Side-chain changes in a minibinder for a DUF982 domain-containing protein

The target is a DUF982 domain-containing protein from the Rhizobium/Agrobacterium group.

Target sequence: MPLNDVPWTLPVRIRLQCGLERTFTGAYDALDFLENEWPLRHGKRHERAVKTCRGVLNGIIPSTVAREAFVAACLEAGMPSVLAPWKGKPKTHPARPARLVAH

Starting binder sequence: SPFYESLEAVTLEDGDTIYWGPNFFIFEGEDFYYVYFFDEDTDEEYNGTFDTREEAEAFVLELEQ

Here is the predicted structure of the unmutated complex.
Amino acid sequence: MPLNDVPWTLPVRIRLQCGLERTFTGAYDALDFLENEWPLRHGKRHERAVKTCRGVLNGIIPSTVAREAFVAACLEAGMPSVLAPWKGKPKTHPARPARLVAH
Amino acid sequence: SPFYESLEAVTLEDGDTIYWGPNFFIFEGEDFYYVYFFDEDTDEEYNGTFDTREEAEAFVLELEQ
């Protein structure tokens, strides 16, 4: 299957357990981190994030769903997102329909 | 609705909502509903896009039969 690694419109910045911040731009680099660099036990949210990121790369799952699953997995592992320019100010995201994949 | 109340709902910062089921999810956008469903017995994937919550629910229920 060809890879469908379209960058997220809003990248995710995660505070790692070491204290450094790392930016993730899409399902491919998120999946690599989940599978190869994950620092803790694999919880339910880790499993969901792995499956949804793979689904994005296979072209069947919308990338925004994998982004949310990845953020939730990181939070479950104690690695909160630090990229929240829209916190407390909800806005309609103009690119939302373009992130859904017709199958 | 009892169907949607049984799901784990996550509201995104832009107002869209993901309803997580055990082997499916429903994405609620501004004017559409996207469904992904994985059949654990056959390893088959299904999806669809619908205009209403009720149509998305019906799609899941038909696949669960």
């Amino acid at each position: 299957m060809p890879l469908n690694d379209v960058p997220w419109t809003l990248p995710v910045r995660i505070r790692l357990q070491c204290g450094l911040e790392r930016t993730f731009t899409g399902a491919y680099d998120a999946l690599d981190f989940l599978e190869n660099e994950w620092p803790l036990r694999h919880g339910k949210r880790h499993e969901r994030a792995v499956k949804t990121c793979r689904g994005v790369l296979n072209g069947i799952i919308p990338s925004t769903v994998a982004r949310e699953a990845f953020v939730a997995a990181c939070l479950e592992a104690g690695m909160p997102s630090v990229l929240a320019p829209w916190k407390g100010k909800p806005k309609t995201h103009p690119a939302r329909p373009a992130r859904l994949v017709a199958h | 609705s009892p169907f949607y109340e049984s799901l784990e709902a996550v509201t995104l910062e832009d107002g869209d909502t993901i309803y997580w089921g055990p082997n499916f999810f429903i994405f609620e956008g501004e004017d559409f509903y996207y469904v992904y469903f994985f059949d654990e017995d056959t390893d088959e994937e299904y999806n669809g896009t619908f205009d209403t919550r009720e149509e998305a629910e019906a799609f899941v229920l038909e696949l669960e039969q």

All structures and all shifts in binding described here are computed predictions, and none has been checked by experiment.

Design 1 changes the starting binder from D to R at position 14 and from I to G at position 18. The loop residue D14 only grazes target T92, while I18, on the second strand, rests against target V65 and E68. Computed binding goes down sharply, and the binder cannot be placed reliably. Glycine removes a nonpolar contact and favors strands poorly, which may explain the drop, although the arginine could also contribute.

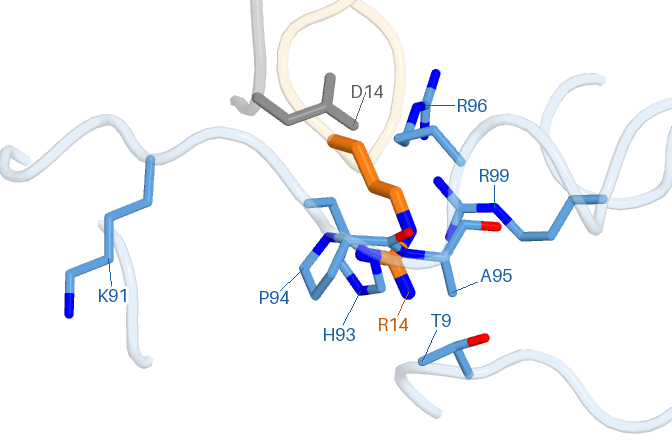
D to R at position 14, overlaid on the earlier pose near target K91, H93 and R96, with the old side chain gray, the new one orange and target residues blue. Only one of the repeated predictions is pictured each time, with dashes for its possible hydrogen bonds; some don't hold up in repeat predictions, and the text doesn't count them.

Design 2 changes F to Y at both positions 25 and 27, on the binder's third strand. F25 lies against target I61 and V65, and F27 against target T64 and V65. The variant is predicted to bind much worse than the starting design, with no dependable binding arrangement. A hydroxyl buried against nonpolar residues is costly, but this pair does not show which ring is sensitive.

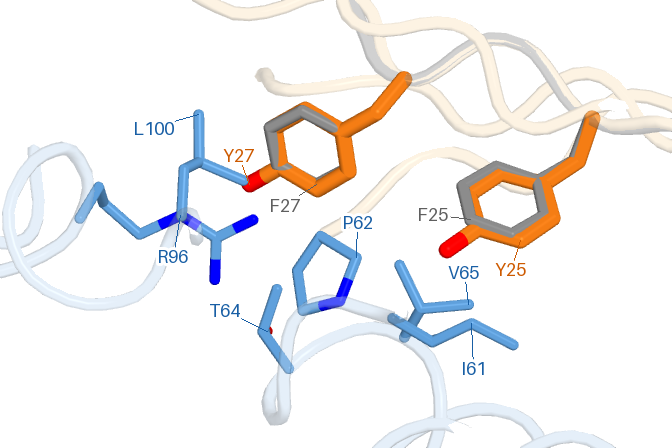
F to Y at positions 25 and 27, overlaid on the earlier pose beside target I61, P62, T64 and V65.

Design 3 makes a single change, F to L at position 25, replacing the ring that touches target I61 and V65. Computed binding goes down, and the binder's position becomes uncertain. Leucine is also hydrophobic, so the size and flat shape of phenylalanine probably matter as well as its nonpolar character.

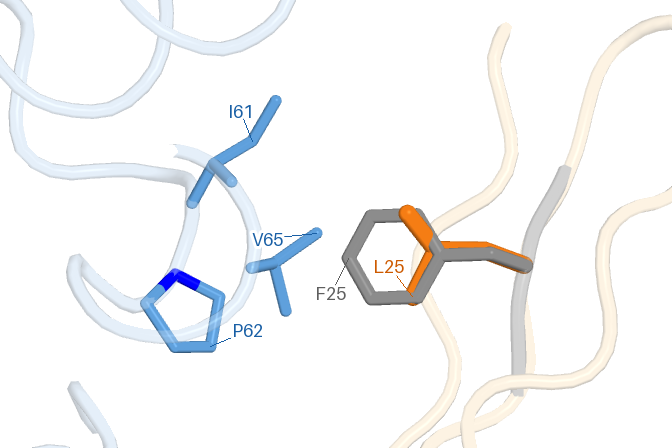
F to L at position 25, overlaid on the earlier pose with target I61, P62 and V65.

Design 4 changes E to D at position 13, a binder loop residue in marginal contact with target W86. It is predicted to bind better and becomes the best design so far. The shorter side chain keeps its negative charge and now brushes target K89. So faint a contact does not explain the gain.

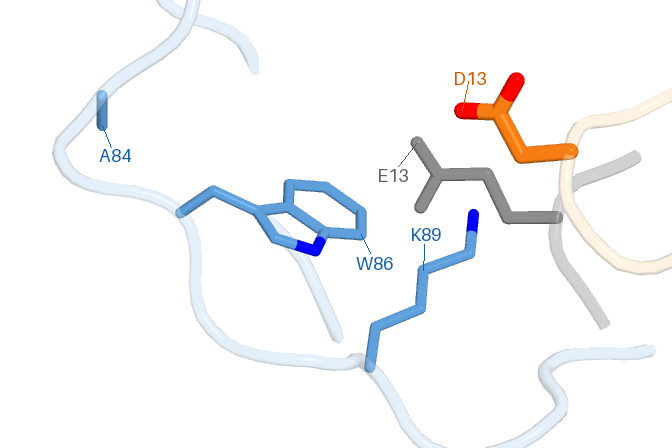
E to D at position 13, near target A84, W86 and K89.

Design 5 builds on design 4 with two loop changes, D to N at position 14 and F to Y at position 32. Here D14 leans on target K91, and F32 on target H93, P94 and R96. Computed binding falls steeply, and no reliable complex emerges. Either the loss of a negative charge beside a lysine or the added hydroxyl could be responsible.

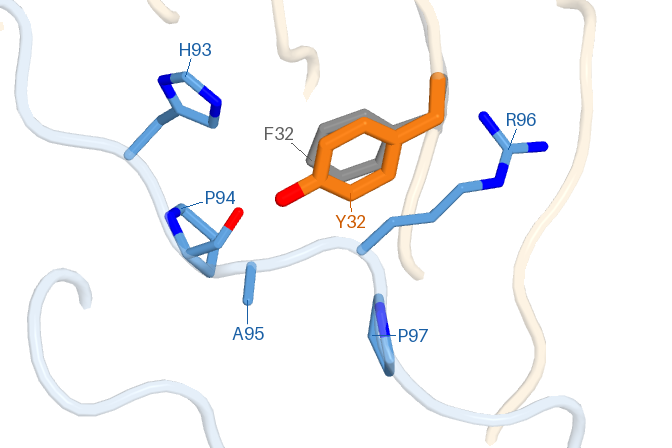
F to Y at position 32, overlaid on the earlier pose beside target H93, P94 and R96.

Design 6 changes Y to L at position 36 and E to Y at position 45, on the binder's fourth and fifth strands. Y36 covers target I60 and I61, and E45 also meets I60. The pair is predicted to bind much worse than design 4 and leaves the binder without a clear placement. Leucine may cover the isoleucines less well than a ring, but the simultaneous loss of glutamate prevents assigning the cause.

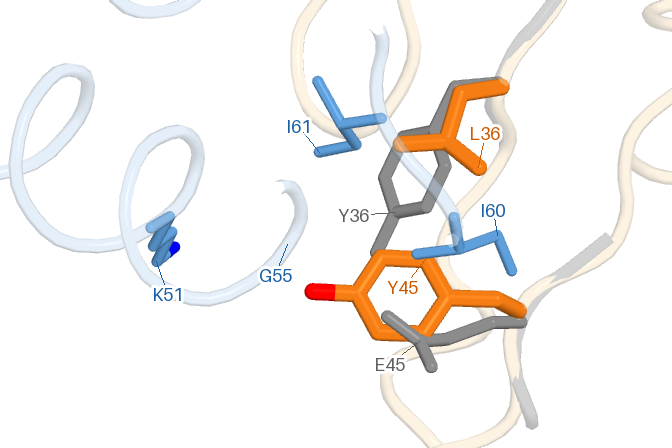
Y to L at position 36 and E to Y at position 45, overlaid on the earlier pose near target K51, I60 and I61.

Design 7 changes E to D at position 8 and I to V at position 18. E8, on the binder's first strand, forms salt bridges with target R45 and R48, and I18 contacts target V65 and E68. Computed binding goes down by a wide margin, and the pose is unreliable. Both changes preserve chemistry while removing one carbon, which suggests that reach matters at one or both positions.

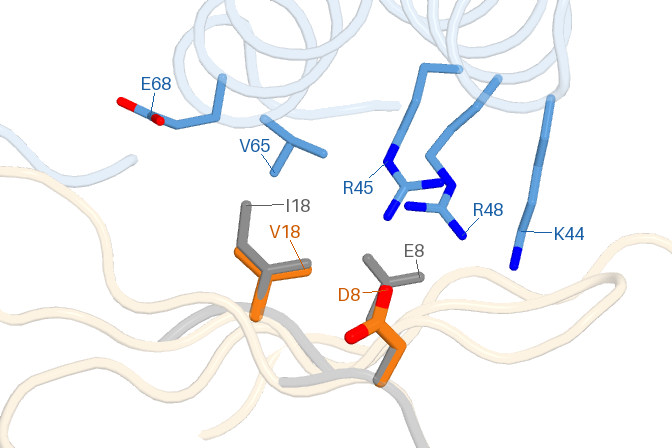
E to D at position 8 and I to V at position 18, overlaid on the earlier pose with target R45, R48, V65 and E68.

Design 8 changes Y to F at position 34 and F to E at position 38, both on the fourth strand. Y34 hydrogen-bonds to the backbone of target I60 and touches target P62 and P97, whereas F38 has no lasting contact with the target. Computed binding goes up, making this the best design so far, and both changes are carried forward with D13. F34 gives up the hydrogen bond and sits against target I61 and P62, E38 forms a salt bridge with target K51, and binder E45 loses its close contact with I60. The new charge pair and the nonpolar fit of F34 are both plausible sources of the gain.

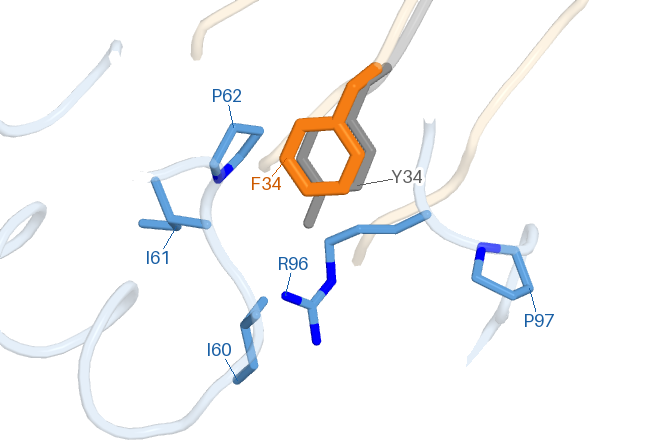
Y to F at position 34, beside target I60, I61, P62 and P97.

Design 9 changes D to K at position 16 and F to Y at position 27. D16, on the second strand, makes no persistent target contact, and F27 touches target T64 and V65. Computed binding is essentially unchanged, so design 8 is retained. K16 also stays clear of the target, while Y27 keeps the old contacts and adds target P62. The binder shifts, bringing its E38 against target K51 and its Y46 away from target A102. Tyrosine therefore appears tolerable at position 27, which casts suspicion on position 25 in design 2.

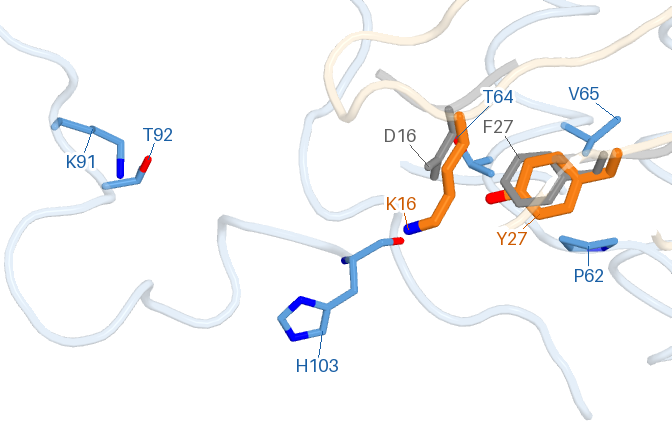
D to K at position 16 and F to Y at position 27, with target P62, T64, V65 and K91.

Design 10 changes F to H at position 25, where the phenyl ring meets target I61 and V65. It is predicted to bind much worse than design 8, and no trustworthy pose is found. Histidine is flat but smaller and more polar. Together with the leucine result, this suggests that the site needs a ring that is both large and nonpolar.

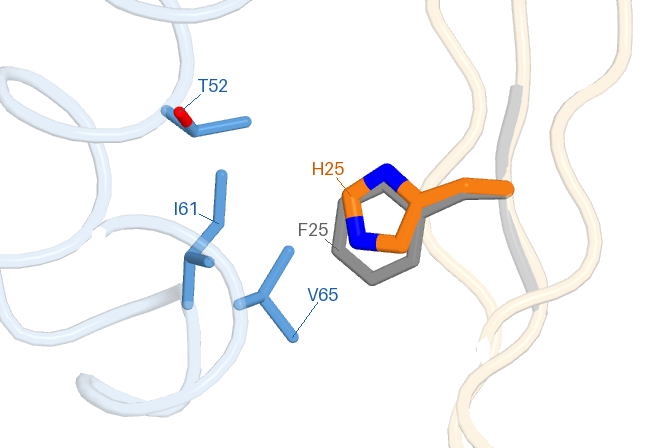
F to H at position 25, overlaid on the earlier pose near target T52, I61 and V65.

Design 11 changes N to E at position 47 and T to S at position 52. N47, on the fifth strand, adjoins target I60, while the binder's T52 is in a loop without stable target contacts. A large drop in computed binding follows. E47 still touches I60 and S52 remains unengaged, so the contacts do not account for the result. A charge beside the nonpolar isoleucine is one possible cost.

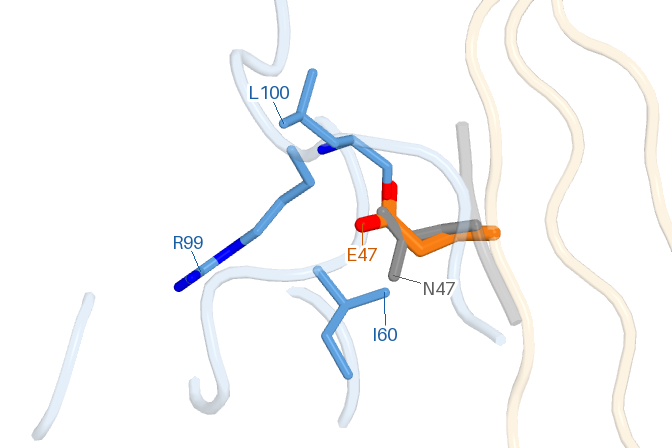
N to E at position 47, near target I60, R99 and L100.

Design 12 changes only E to R at position 45, where the glutamate lightly touches target I60 and V101. Computed binding goes down sharply. R45 of the binder skims target V101, A102 and H103, and binder N47 gains a contact with target L100. These small differences explain little. The glutamate may instead matter for its charge, since the target's binding surface carries many lysines and arginines.

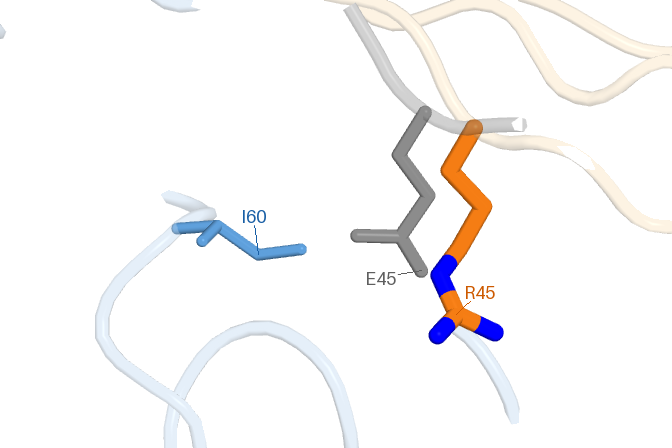
E to R at position 45, beside target I60.

Design 13 changes E to I at position 30 and E to K at position 38. The loop residue E30 just reaches target K91, and E38 holds the salt bridge with target K51. This variant is predicted to bind far worse than design 8, and its placement is uncertain. Repulsion between K38 and target K51 is a likely cause, though the loss of E30 may add to it.

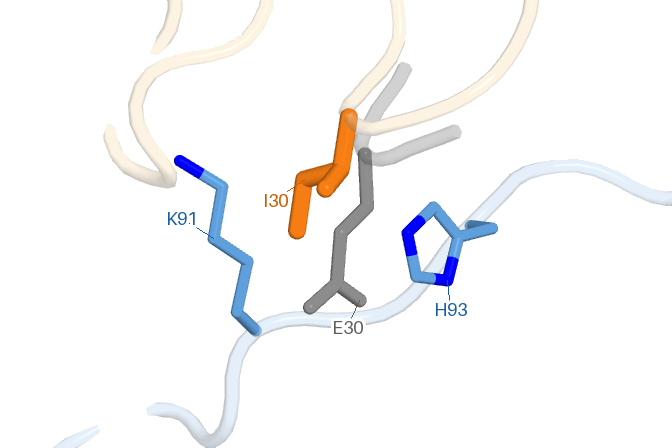
E to I at position 30, near target K91 and H93.

Design 14 changes F to Y at position 25 and Y to I at position 36. F25 contacts target I61 and V65, and Y36 contacts target I60 and I61. Computed binding again falls a long way, with no credible arrangement of the two proteins. Both rings that meet I61 are altered at once, so the added hydroxyl, the smaller side chain or both may spoil the fit.

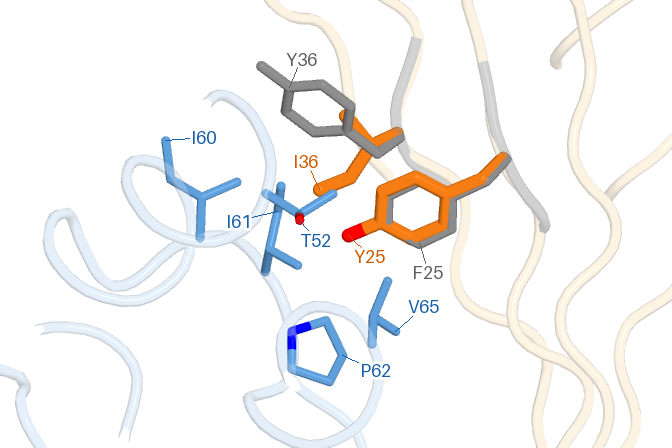
F to Y at position 25 and Y to I at position 36, overlaid on the earlier pose with target I60, I61 and V65.

Design 15 changes F to Y at position 27 and F to Q at position 59. F27 lies against target T64 and V65, and F59, in the binder's second helix, against target L100. It is predicted to bind much better than design 8 and becomes the best design so far, with both changes kept. Y27 retains the V65 contact. Q59 touches target R99 and L100 and hydrogen-bonds to the backbone of target A98 and L100. Binder E45 returns to target I60 and binder N47 hydrogen-bonds to its backbone, while binder Y36 moves off it.

The glutamine amide can bond to exposed backbone as a phenyl ring cannot, and may help hold the target's C-terminal tail. The neutral result with Y27 in design 9 also points toward Q59, but neither change is tested alone.

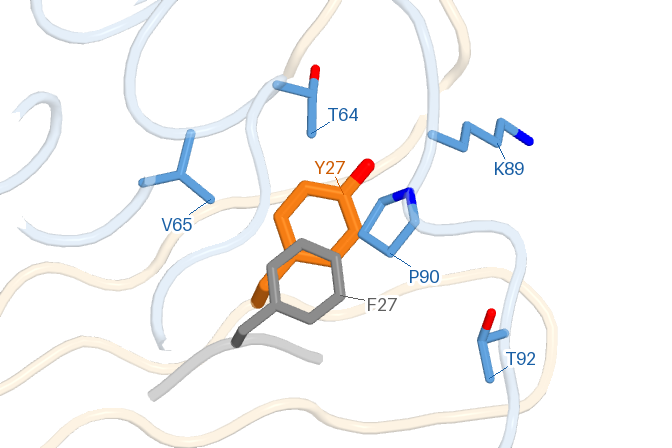
F to Y at position 27, with target T64, V65 and K89.

Design 16 changes Y to I at position 36, where the ring now contacts target I61. Relative to design 15, computed binding goes down steeply, and the binder has no well-defined position. This change acts alone, and the result suggests that a compact branched side chain cannot replace the broad tyrosine ring, consistent with designs 6 and 14.

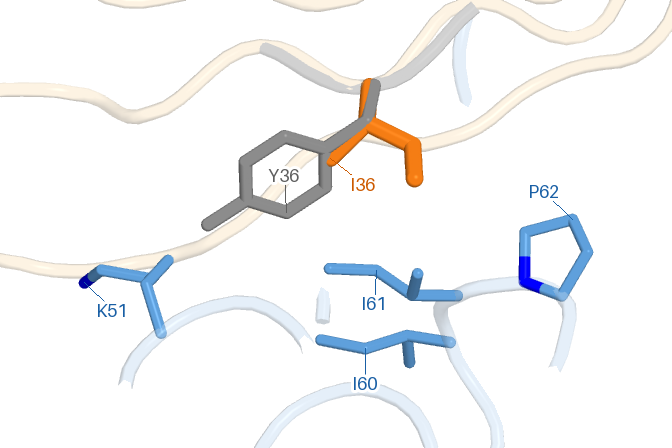
Y to I at position 36, overlaid on the earlier pose near target K51, I60 and I61.

Design 17 changes E to K at position 45 and N to P at position 47. E45 touches target I60 and shares a backbone hydrogen bond with target H103. N47 hydrogen-bonds to the I60 backbone and to H103, which it also lies against, and its own backbone pairs with that of target V101. The variant is predicted to bind much worse than design 15. The binder shifts, K45 loses steady contact, and P47 only grazes I60. Binder F34 gains target I61, but binder Y46 leaves target A102. Proline lacks a backbone NH and probably disrupts strand pairing with the tail, while lysine repeats the charge reversal of design 12.

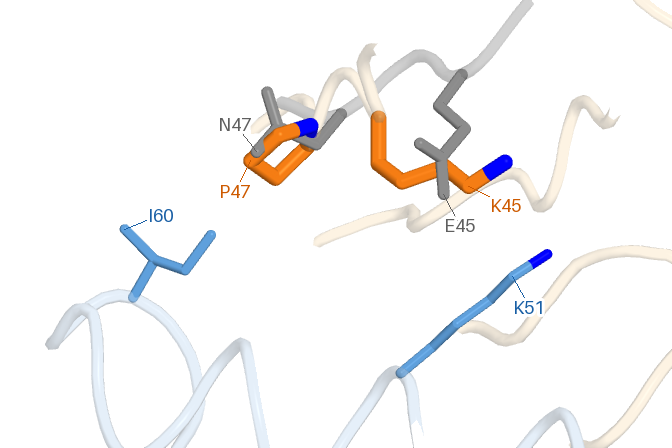
E to K at position 45 and N to P at position 47, with the old binder overlaid on the new pose near target K51 and I60.

Design 15 is the best overall and is predicted to bind much better than the starting design. It carries D13, Y27, F34, E38 and Q59.

Final binder sequence: SPFYESLEAVTLDDGDTIYWGPNFFIYEGEDFYFVYFEDEDTDEEYNGTFDTREEAEAQVLELEQ

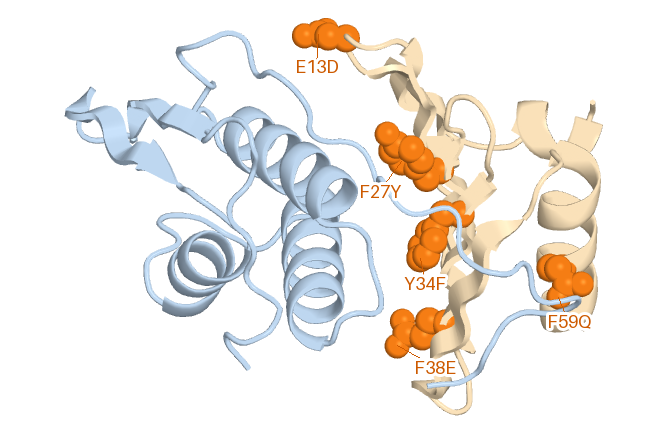
The final complex, with the target pale blue, the binder pale orange and side chains that differ from the start as orange spheres.

The predictions favor a binder that covers target I61, P62 and V65 with nonpolar and aromatic side chains. Single changes support phenylalanine at position 25 and tyrosine at position 36. Y27 and F34 extend this cover, and I18 spans target V65 and E68. Binder V10, L12 and W20 also contact the target's helices, but their roles are untested.

Around this core, the predictions favor acidic side chains facing the target's basic ones: binder E8 with R45 and R48, and binder E38 with K51. In the final model, binder D16, D51 and E62 also pair with target K89, R96 and R99, respectively. The target's tail is held by backbone pairing at binder positions 45 and 47, by the amides of N47 and Q59, and by binder V35, Y46, F50 and L63 around target L100.

The clearest changes to avoid are leucine or histidine at position 25, isoleucine at position 36 and arginine at position 45. On weaker evidence from paired changes, the predictions also disfavor shorter side chains at positions 8 and 18, tyrosine at position 25, lysine at positions 38 and 45, and glutamate or proline at position 47.